The target was a C-type lectin domain-containing protein from Otophysi.

Target sequence: MSNEKKNWEESRQDCRNKGADLVIINSKEEQEFIGKQLGSSKAWIGLSDGDEEGKWKWVDDTPLTTEFWAKGEPNNVDEEDCAEILSLNGNFWNDHKCSHKEQWICEKRVSQ

Starting nanobody, numbered sequentially along the chain: EVQLVESGGGLVQPGRSLTLSCAASGFTVSTNVMGWYRQAPGKQRELVAAIYGGETDYADSVKGRFTISRDNAKNSIYLQMNSLRPEDTALYYCAALLPEGGVLVIYWGQGTQVTVSS

This is the structural model for those sequences.
């Protein structure tokens, strides 16, 4: 992975420019799959509450159902928050200001 | 160009076996994280098995029944599915986790249907 970092919206746009979008994580196993490559880094995922504070939604507009927040997260204040995955001490999500610059993860279906 | 082509799906009776194949091109399977996902109608996609280097990992629901393997010469991965149950019915996707321009990208194929019923 490169050391390049972008805010959440720039990261999403970079995924979209590649014909992808930020990753959606639906299971413990998917979380662990990503963690094998992520190492000790952290990265934006396709989850935010920017449209309506406190209501987390994936980039495909589906509501959050399966959650992997670190203990005490999300700790929202009255600001737009986005979710990042952390591999340190397990694979958990943390909320962070969407304006912070982080690495990111895209997902994409390939054509046959 | 990255391609993932799944095959080997079909209709089988409970308790039977099936082998899925995924032929990859545009990257090398042996140096990347590879896996199988499945999605049943009305359900979220779930990772079933993963392989990276010499290590494999499985969802609890398939442990002891499913085996992921890799053939580096054919640039392919496989999913051996034994003791199939109706709840294994799903569209099965090959997946790869690749770096692209300094960004980590998950790629999926179009999937192959597995149906387990009498």
């Amino acid at each position: 992975m490169s050391n390049e970092k972008k805010n959440w919206e720039e990261s999403r746009q970079d995924c979209r420019n590649k014909g992808a979008d930020l990753v959606i994580i639906n299971s413990k196993e998917e979380q662990e799959f990503i963690g094998k490559q992520l190492g000790s880094s952290k990265a934006w995922i396709g989850l935010s509450d920017g449209d309506e504070e406190g209501k987390w939604k994936w980039v495909d507009d589906t509501p959050l159902t399966t959650e992997f927040w670190a203990k005490g997260e999300p700790n929202n204040v009255d600001e737009e928050d986005c979710a990042e995955i952390l591999s340190l001490n397990g694979n958990f999500w943390n909320d962070h200001k969407c304006s912070h610059k982080e690495q990111w993860i895209c997902e994409k279906r390939v054509s046959q | 160009e990255v391609q993932l082509v799944e095959s080997g799906g079909g209709l089988v009776q409970p308790g039977r076996s099936l082998t899925l194949s995924c032929a990859a091109s545009g990257f090398t399977v042996s140096t990347n994280v590879m896996g199988w996902y499945r999605q049943a109608p009305g359900k979220q996609r779930e990772l079933v098995a993963a392989i990276y280097g010499g290590e494999t990992d499985y969802a609890d629901s398939v442990k002891g029944r499913f085996t992921i393997s890799r053939d580096n010469a054919k640039n392919s991965i496989y999913l051996q599915m034994n003791s199939l149950r109706p709840e294994d019915t799903a569209l099965y996707y090959c997946a790869a986790l690749l770096p692209e321009g300094g960004v980590l990208v998950i790629y999926w194929g179009q999937g192959t249907q597995v149906t387990v019923s009498s």

All structures and all effects of sequence changes were inferred from computational predictions, not measured.

The first design made the substitution Gly35Ala in the nanobody's CDR1, where the glycine had only grazed target Phe33. Compared with the starting sequence, which served as the baseline, it was predicted to be damaging. The variant could not be placed reliably on the target, possibly because the site had no room for even a methyl group.

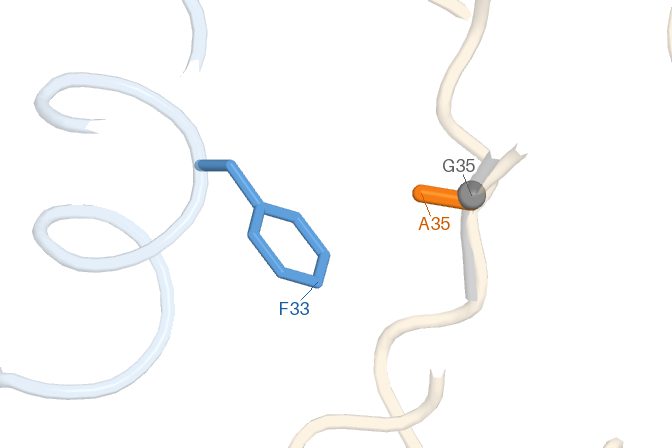
Gly35Ala is shown beside target Phe33, with the old side chain in gray, the new one in orange and the target in blue. Each close-up shows one of several predicted models, with close polar atoms joined by dashes; only those that persist from model to model count as bonds in the text.

Leu97Met changed a CDR3 residue that rested against target Phe33 and Gln37. This substitution was predicted to be tolerated, but like every neutral change it was not carried forward. Methionine kept both contacts and reached target Ile34, suggesting that a flexible hydrophobic chain of similar size could do the same job.

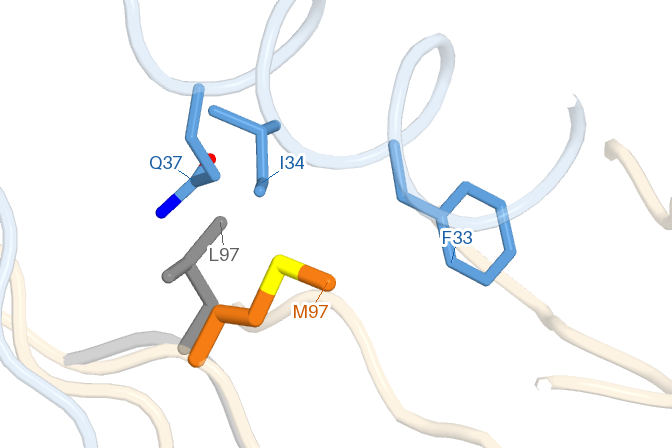
Leu97Met is shown with target Phe33, Ile34 and Gln37.

Gly35Arg returned to the CDR1 glycine at the edge of target Phe33. The predicted effect was damaging, and no dependable binding arrangement emerged. Since both a small nonpolar side chain and a long charged one fared poorly, lack of space was a likelier cause than charge alone.

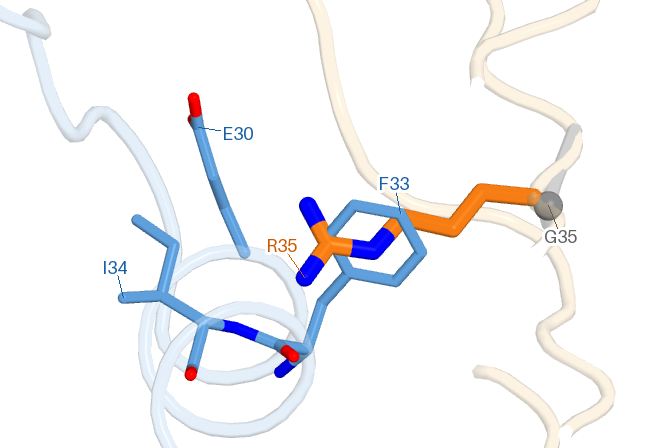
Gly35Arg is laid onto the earlier design's pose, with target Glu30, Phe33 and Ile34.

In CDR2, Tyr52Phe removed the hydroxyl from a ring that brushed target Lys36 and Gln37. It was predicted to be tolerated. Phenylalanine made the same marginal contacts, so the hydroxyl appeared to contribute little in this baseline.

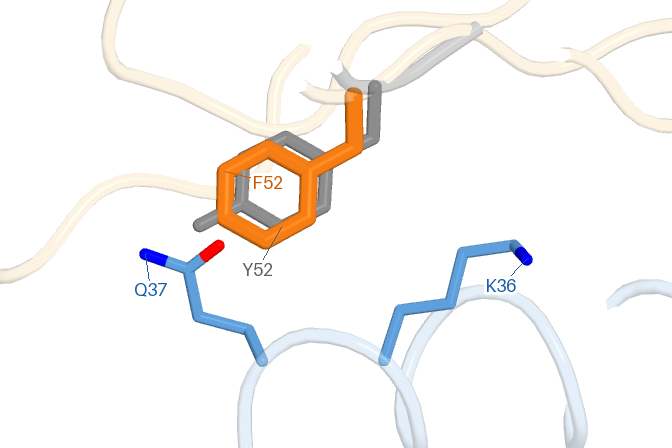
Tyr52Phe appears beside target Lys36 and Gln37.

Val103Trp enlarged a CDR3 residue that lay against target Trp104, and its predicted effect was neutral. The indole touched target Met1, Leu38, Ser41, Gln103 and Trp104. However, binder Gln44 lost hydrogen bonds to target Asn26 and Thr65, and binder Leu47 lost contact with target Glu30. Losses in the framework may have cancelled the local gains.

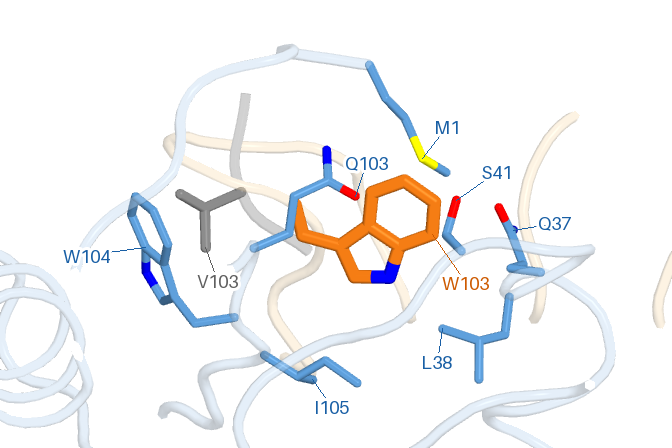
Val103Trp is shown among target residues including Met1, Leu38, Ser41, Gln103 and Trp104.

Ala59Leu lengthened a CDR2 side chain in contact with target Glu29. The prediction was essentially unchanged. Leucine still met only Glu29, a charged partner that probably offered little reward for extra hydrocarbon. Elsewhere, the backbone of binder Gly109 gained a hydrogen bond to target Arg109, while binder Gln44 lost its bond to target Thr65.

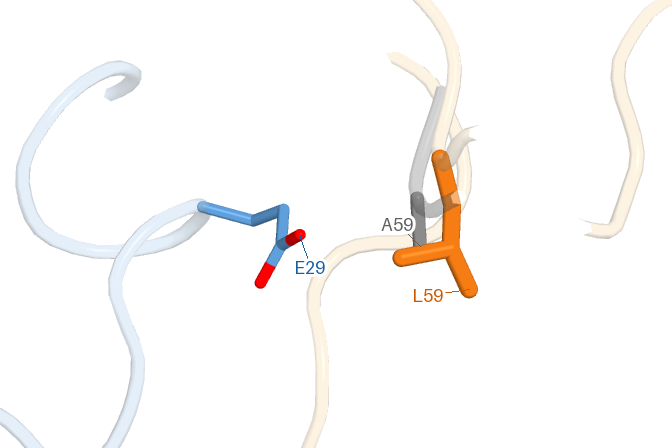
Ala59Leu appears next to target Glu29.

Met34Leu altered a CDR1 residue that scarcely reached target Phe33, and was predicted to be tolerated. Leucine remained just as peripheral, which probably explained the indifference. The hydrogen bond from binder Gly109 to target Arg109 appeared again without evident benefit.

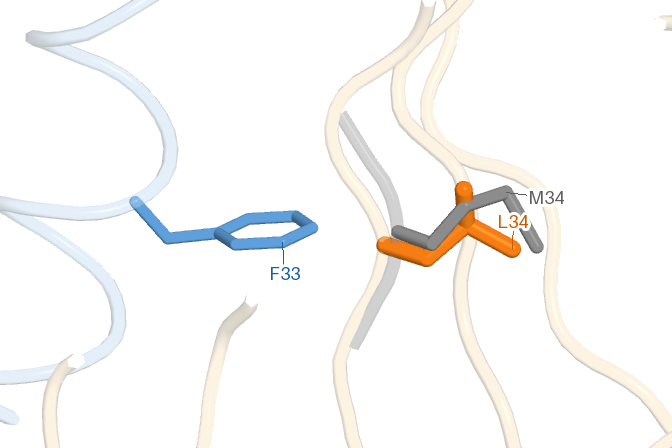
Met34Leu is shown near target Phe33.

Val33Phe placed an aromatic ring in CDR1, where valine had leaned on target Phe33 and Gln37. Neither advantage nor damage was predicted. The ring added contact with target Lys36 and binder Val105 met target Glu107, but binder Glu46 approached target Glu29, a pairing of like charges that may have offset any gain.

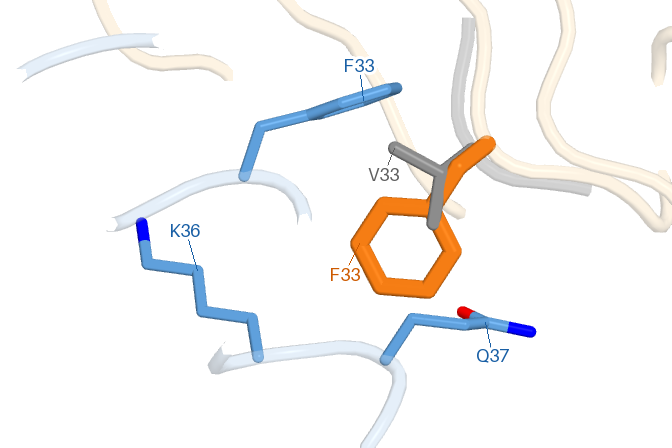
Val33Phe is drawn with target Phe33, Lys36 and Gln37.

Val103Asp put a carboxylate at the CDR3 position adjoining target Trp104. This was predicted to be damaging, and the complex could not be modelled with confidence. Stripping water from a charged group to seat it against an aromatic ring is costly, which offered a plausible reason.

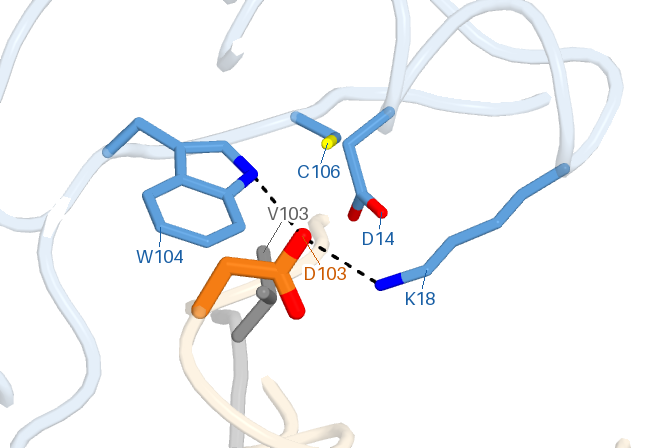
Val103Asp is shown with target Asp14, Lys18, Trp104 and Cys106.

Gly102Ala added a methyl group to a CDR3 residue that shared a backbone hydrogen bond with target Ser2. The substitution was predicted to be tolerated. Alanine lost that bond and only skimmed target Met1, Ser2 and Glu4, and binder Gln110 lost its bond to the backbone of target Val110. Neither bond seemed essential.

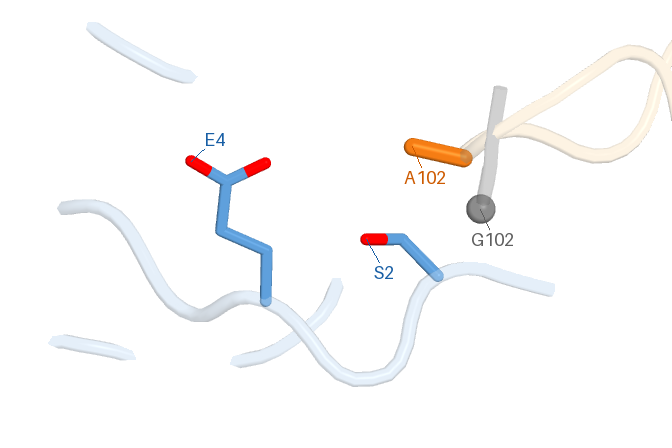
Gly102Ala appears beside target Ser2 and Glu4.

Met34Ile introduced a β-branched side chain at the CDR1 site on the fringe of target Phe33. Its predicted effect was negligible. Isoleucine, like methionine and leucine, hardly touched the ring, consistent with a position that usually faces the nanobody's own core.

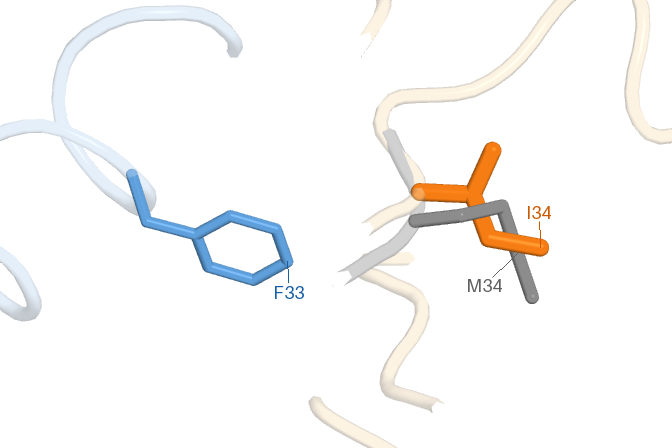
Met34Ile is shown near target Phe33.

Pro99Ile replaced a CDR3 proline that had made glancing contact with target Gln37. The design was predicted to be advantageous and became the baseline. Isoleucine settled against target Met1, so the benefit probably came from a new hydrophobic contact, although freeing the backbone from proline's ring may also have helped.

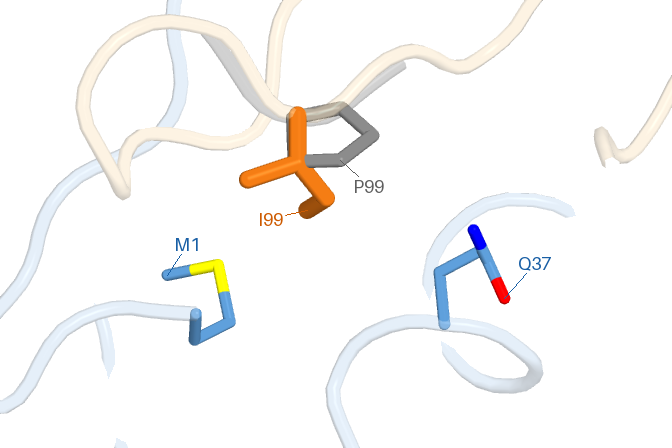
Pro99Ile is drawn with target Met1 and Gln37.

On that baseline, Val33Leu extended the CDR1 residue lying against target Phe33 and Gln37. It was predicted to be tolerated. Leucine additionally reached target Lys36, as phenylalanine had, suggesting that the site accepted several hydrophobic shapes without rewarding size.

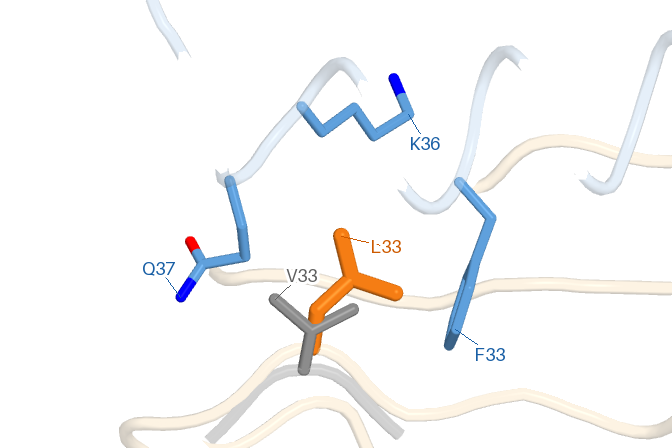
Val33Leu is shown with target Phe33, Lys36 and Gln37.

Leu104Ala shortened a CDR3 residue that nestled among target Met1, Gln37 and Ile105 while its backbone hydrogen-bonded to that of target Cys106. Severe damage was predicted, and no reliable pose remained. The leucine had probably anchored the loop, holding it in place for backbone pairing.

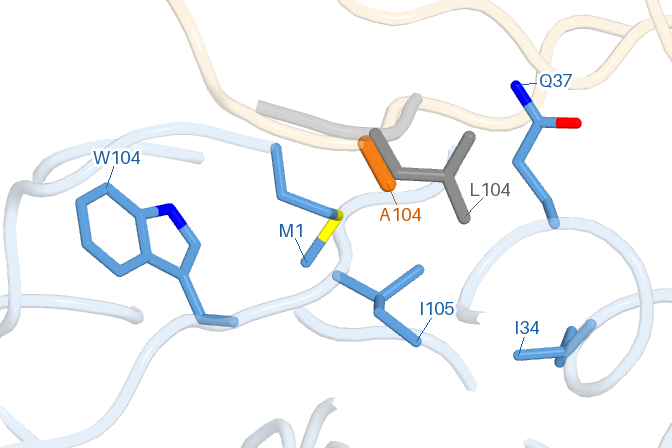
Leu104Ala appears among target Met1, Ile34, Gln37, Trp104 and Ile105.

Val103Ala trimmed the neighboring CDR3 side chain, which contacted target Trp104. Predicted to be strongly advantageous, it joined Pro99Ile in the baseline. Alanine kept the tryptophan contact, while binder Leu4 gained contact with target Val110 and binder Glu100 with target Lys18. The backbone hydrogen bond to target Ser2 passed from binder Gly102 to Gly101. Because tryptophan had been tolerated, simple crowding was an incomplete explanation; more likely, a small nonpolar residue let the loop settle differently.

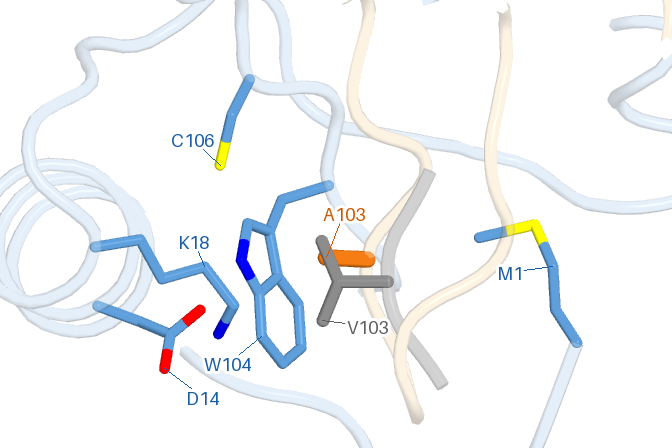
Val103Ala is shown with target Met1, Asp14, Lys18, Trp104 and Cys106.

Leu97Trp brought an indole to the CDR3 position that by then touched target Phe33, Ile34 and Gln37. It was predicted to be highly damaging. Tryptophan retained only the contact with target Phe33, and binder Tyr37 and Ala95 both lost theirs with that ring. Unlike pliable methionine, the large rigid group apparently wedged the surfaces apart.

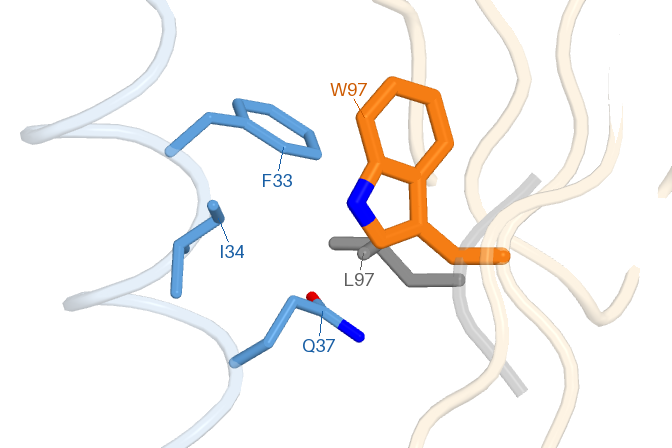
Leu97Trp is drawn with target Phe33, Ile34 and Gln37.

Glu55Gly removed an acidic CDR2 side chain that had no persistent contact with the target. The substitution was predicted to be advantageous and was added to the baseline. Glycine made no steady contact either, although binder Ile106 gained one with target Ile105. The local contacts did not explain the improvement.

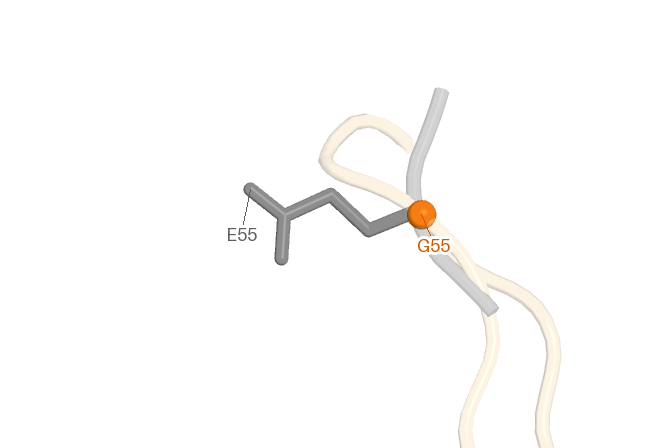
Glu55Gly is shown with no target residue close enough to be drawn.

Ile106Arg introduced a charge in CDR3, where isoleucine had fitted against target Ile34, Ile105 and Glu107 and paired with the backbone of target Cys106 and Lys108. The design was predicted to be severely damaging, and the nanobody adopted a different pose. Arginine formed salt bridges with target Glu30 and Glu107 and a hydrogen bond to the backbone of target Ile24, but lay near the like charge of target Arg109. Its backbone pairing shifted to target Lys108 and Val110. The new polar bonds apparently could not repay the loss of hydrophobic contacts and of the original strand alignment.

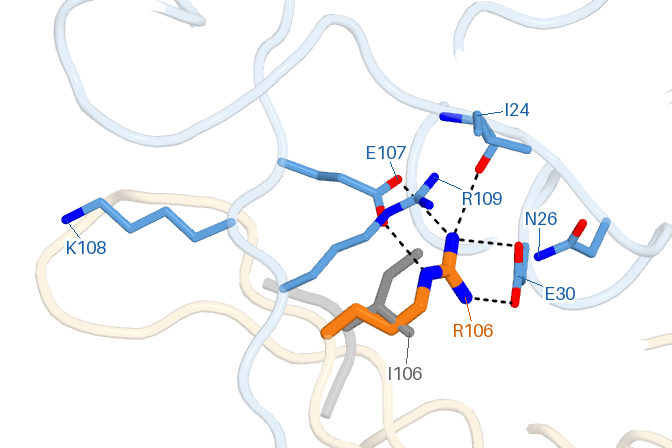
Ile106Arg is shown with the old binder laid onto the new pose, near target Ile24, Asn26, Glu30, Glu107, Lys108 and Arg109.

The best design of the series combined Glu55Gly, Pro99Ile and Val103Ala, and was predicted to be far better than the start: EVQLVESGGGLVQPGRSLTLSCAASGFTVSTNVMGWYRQAPGKQRELVAAIYGGGTDYADSVKGRFTISRDNAKNSIYLQMNSLRPEDTALYYCAALLIEGGALVIYWGQGTQVTVSS

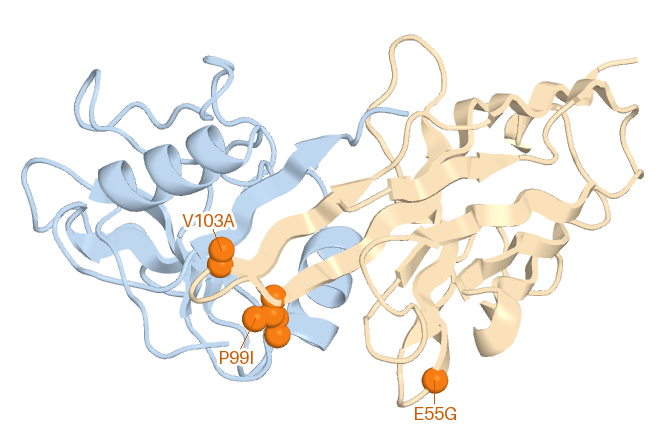
The whole final complex is shown with the target in pale blue, the binder in pale orange and the side chains that differ from the start as orange spheres.

The predictions favored a binder that paired its backbone with the target strand from Trp104 to Lys108 and covered the adjacent helix with hydrophobic side chains. In the confidently modelled final complex, binder Gly102, Leu104, Ile106 and Trp108 supplied the pairing, with aliphatic side chains preferred at 104 and 106. Binder Val33, Tyr37, Leu47, Ala50, Ala95 and Leu97 surrounded target Phe33. Salt bridges joined binder Arg45 to target Glu30 and Glu107, and binder Asp57 to target Lys36, although neither binder residue was varied.

Within the binder, the predictions preferred glycine at 35 and 55, a medium-sized hydrophobic residue at 97, isoleucine at 99 and alanine at 103. Positions 33, 34, 52, 59 and 102 accepted the nonpolar replacements tried, without gain. They disfavored adding a side chain at 35, a bulky ring at 97, an acid at 103, truncation at 104 and arginine at 106, even though that arginine offered new salt bridges.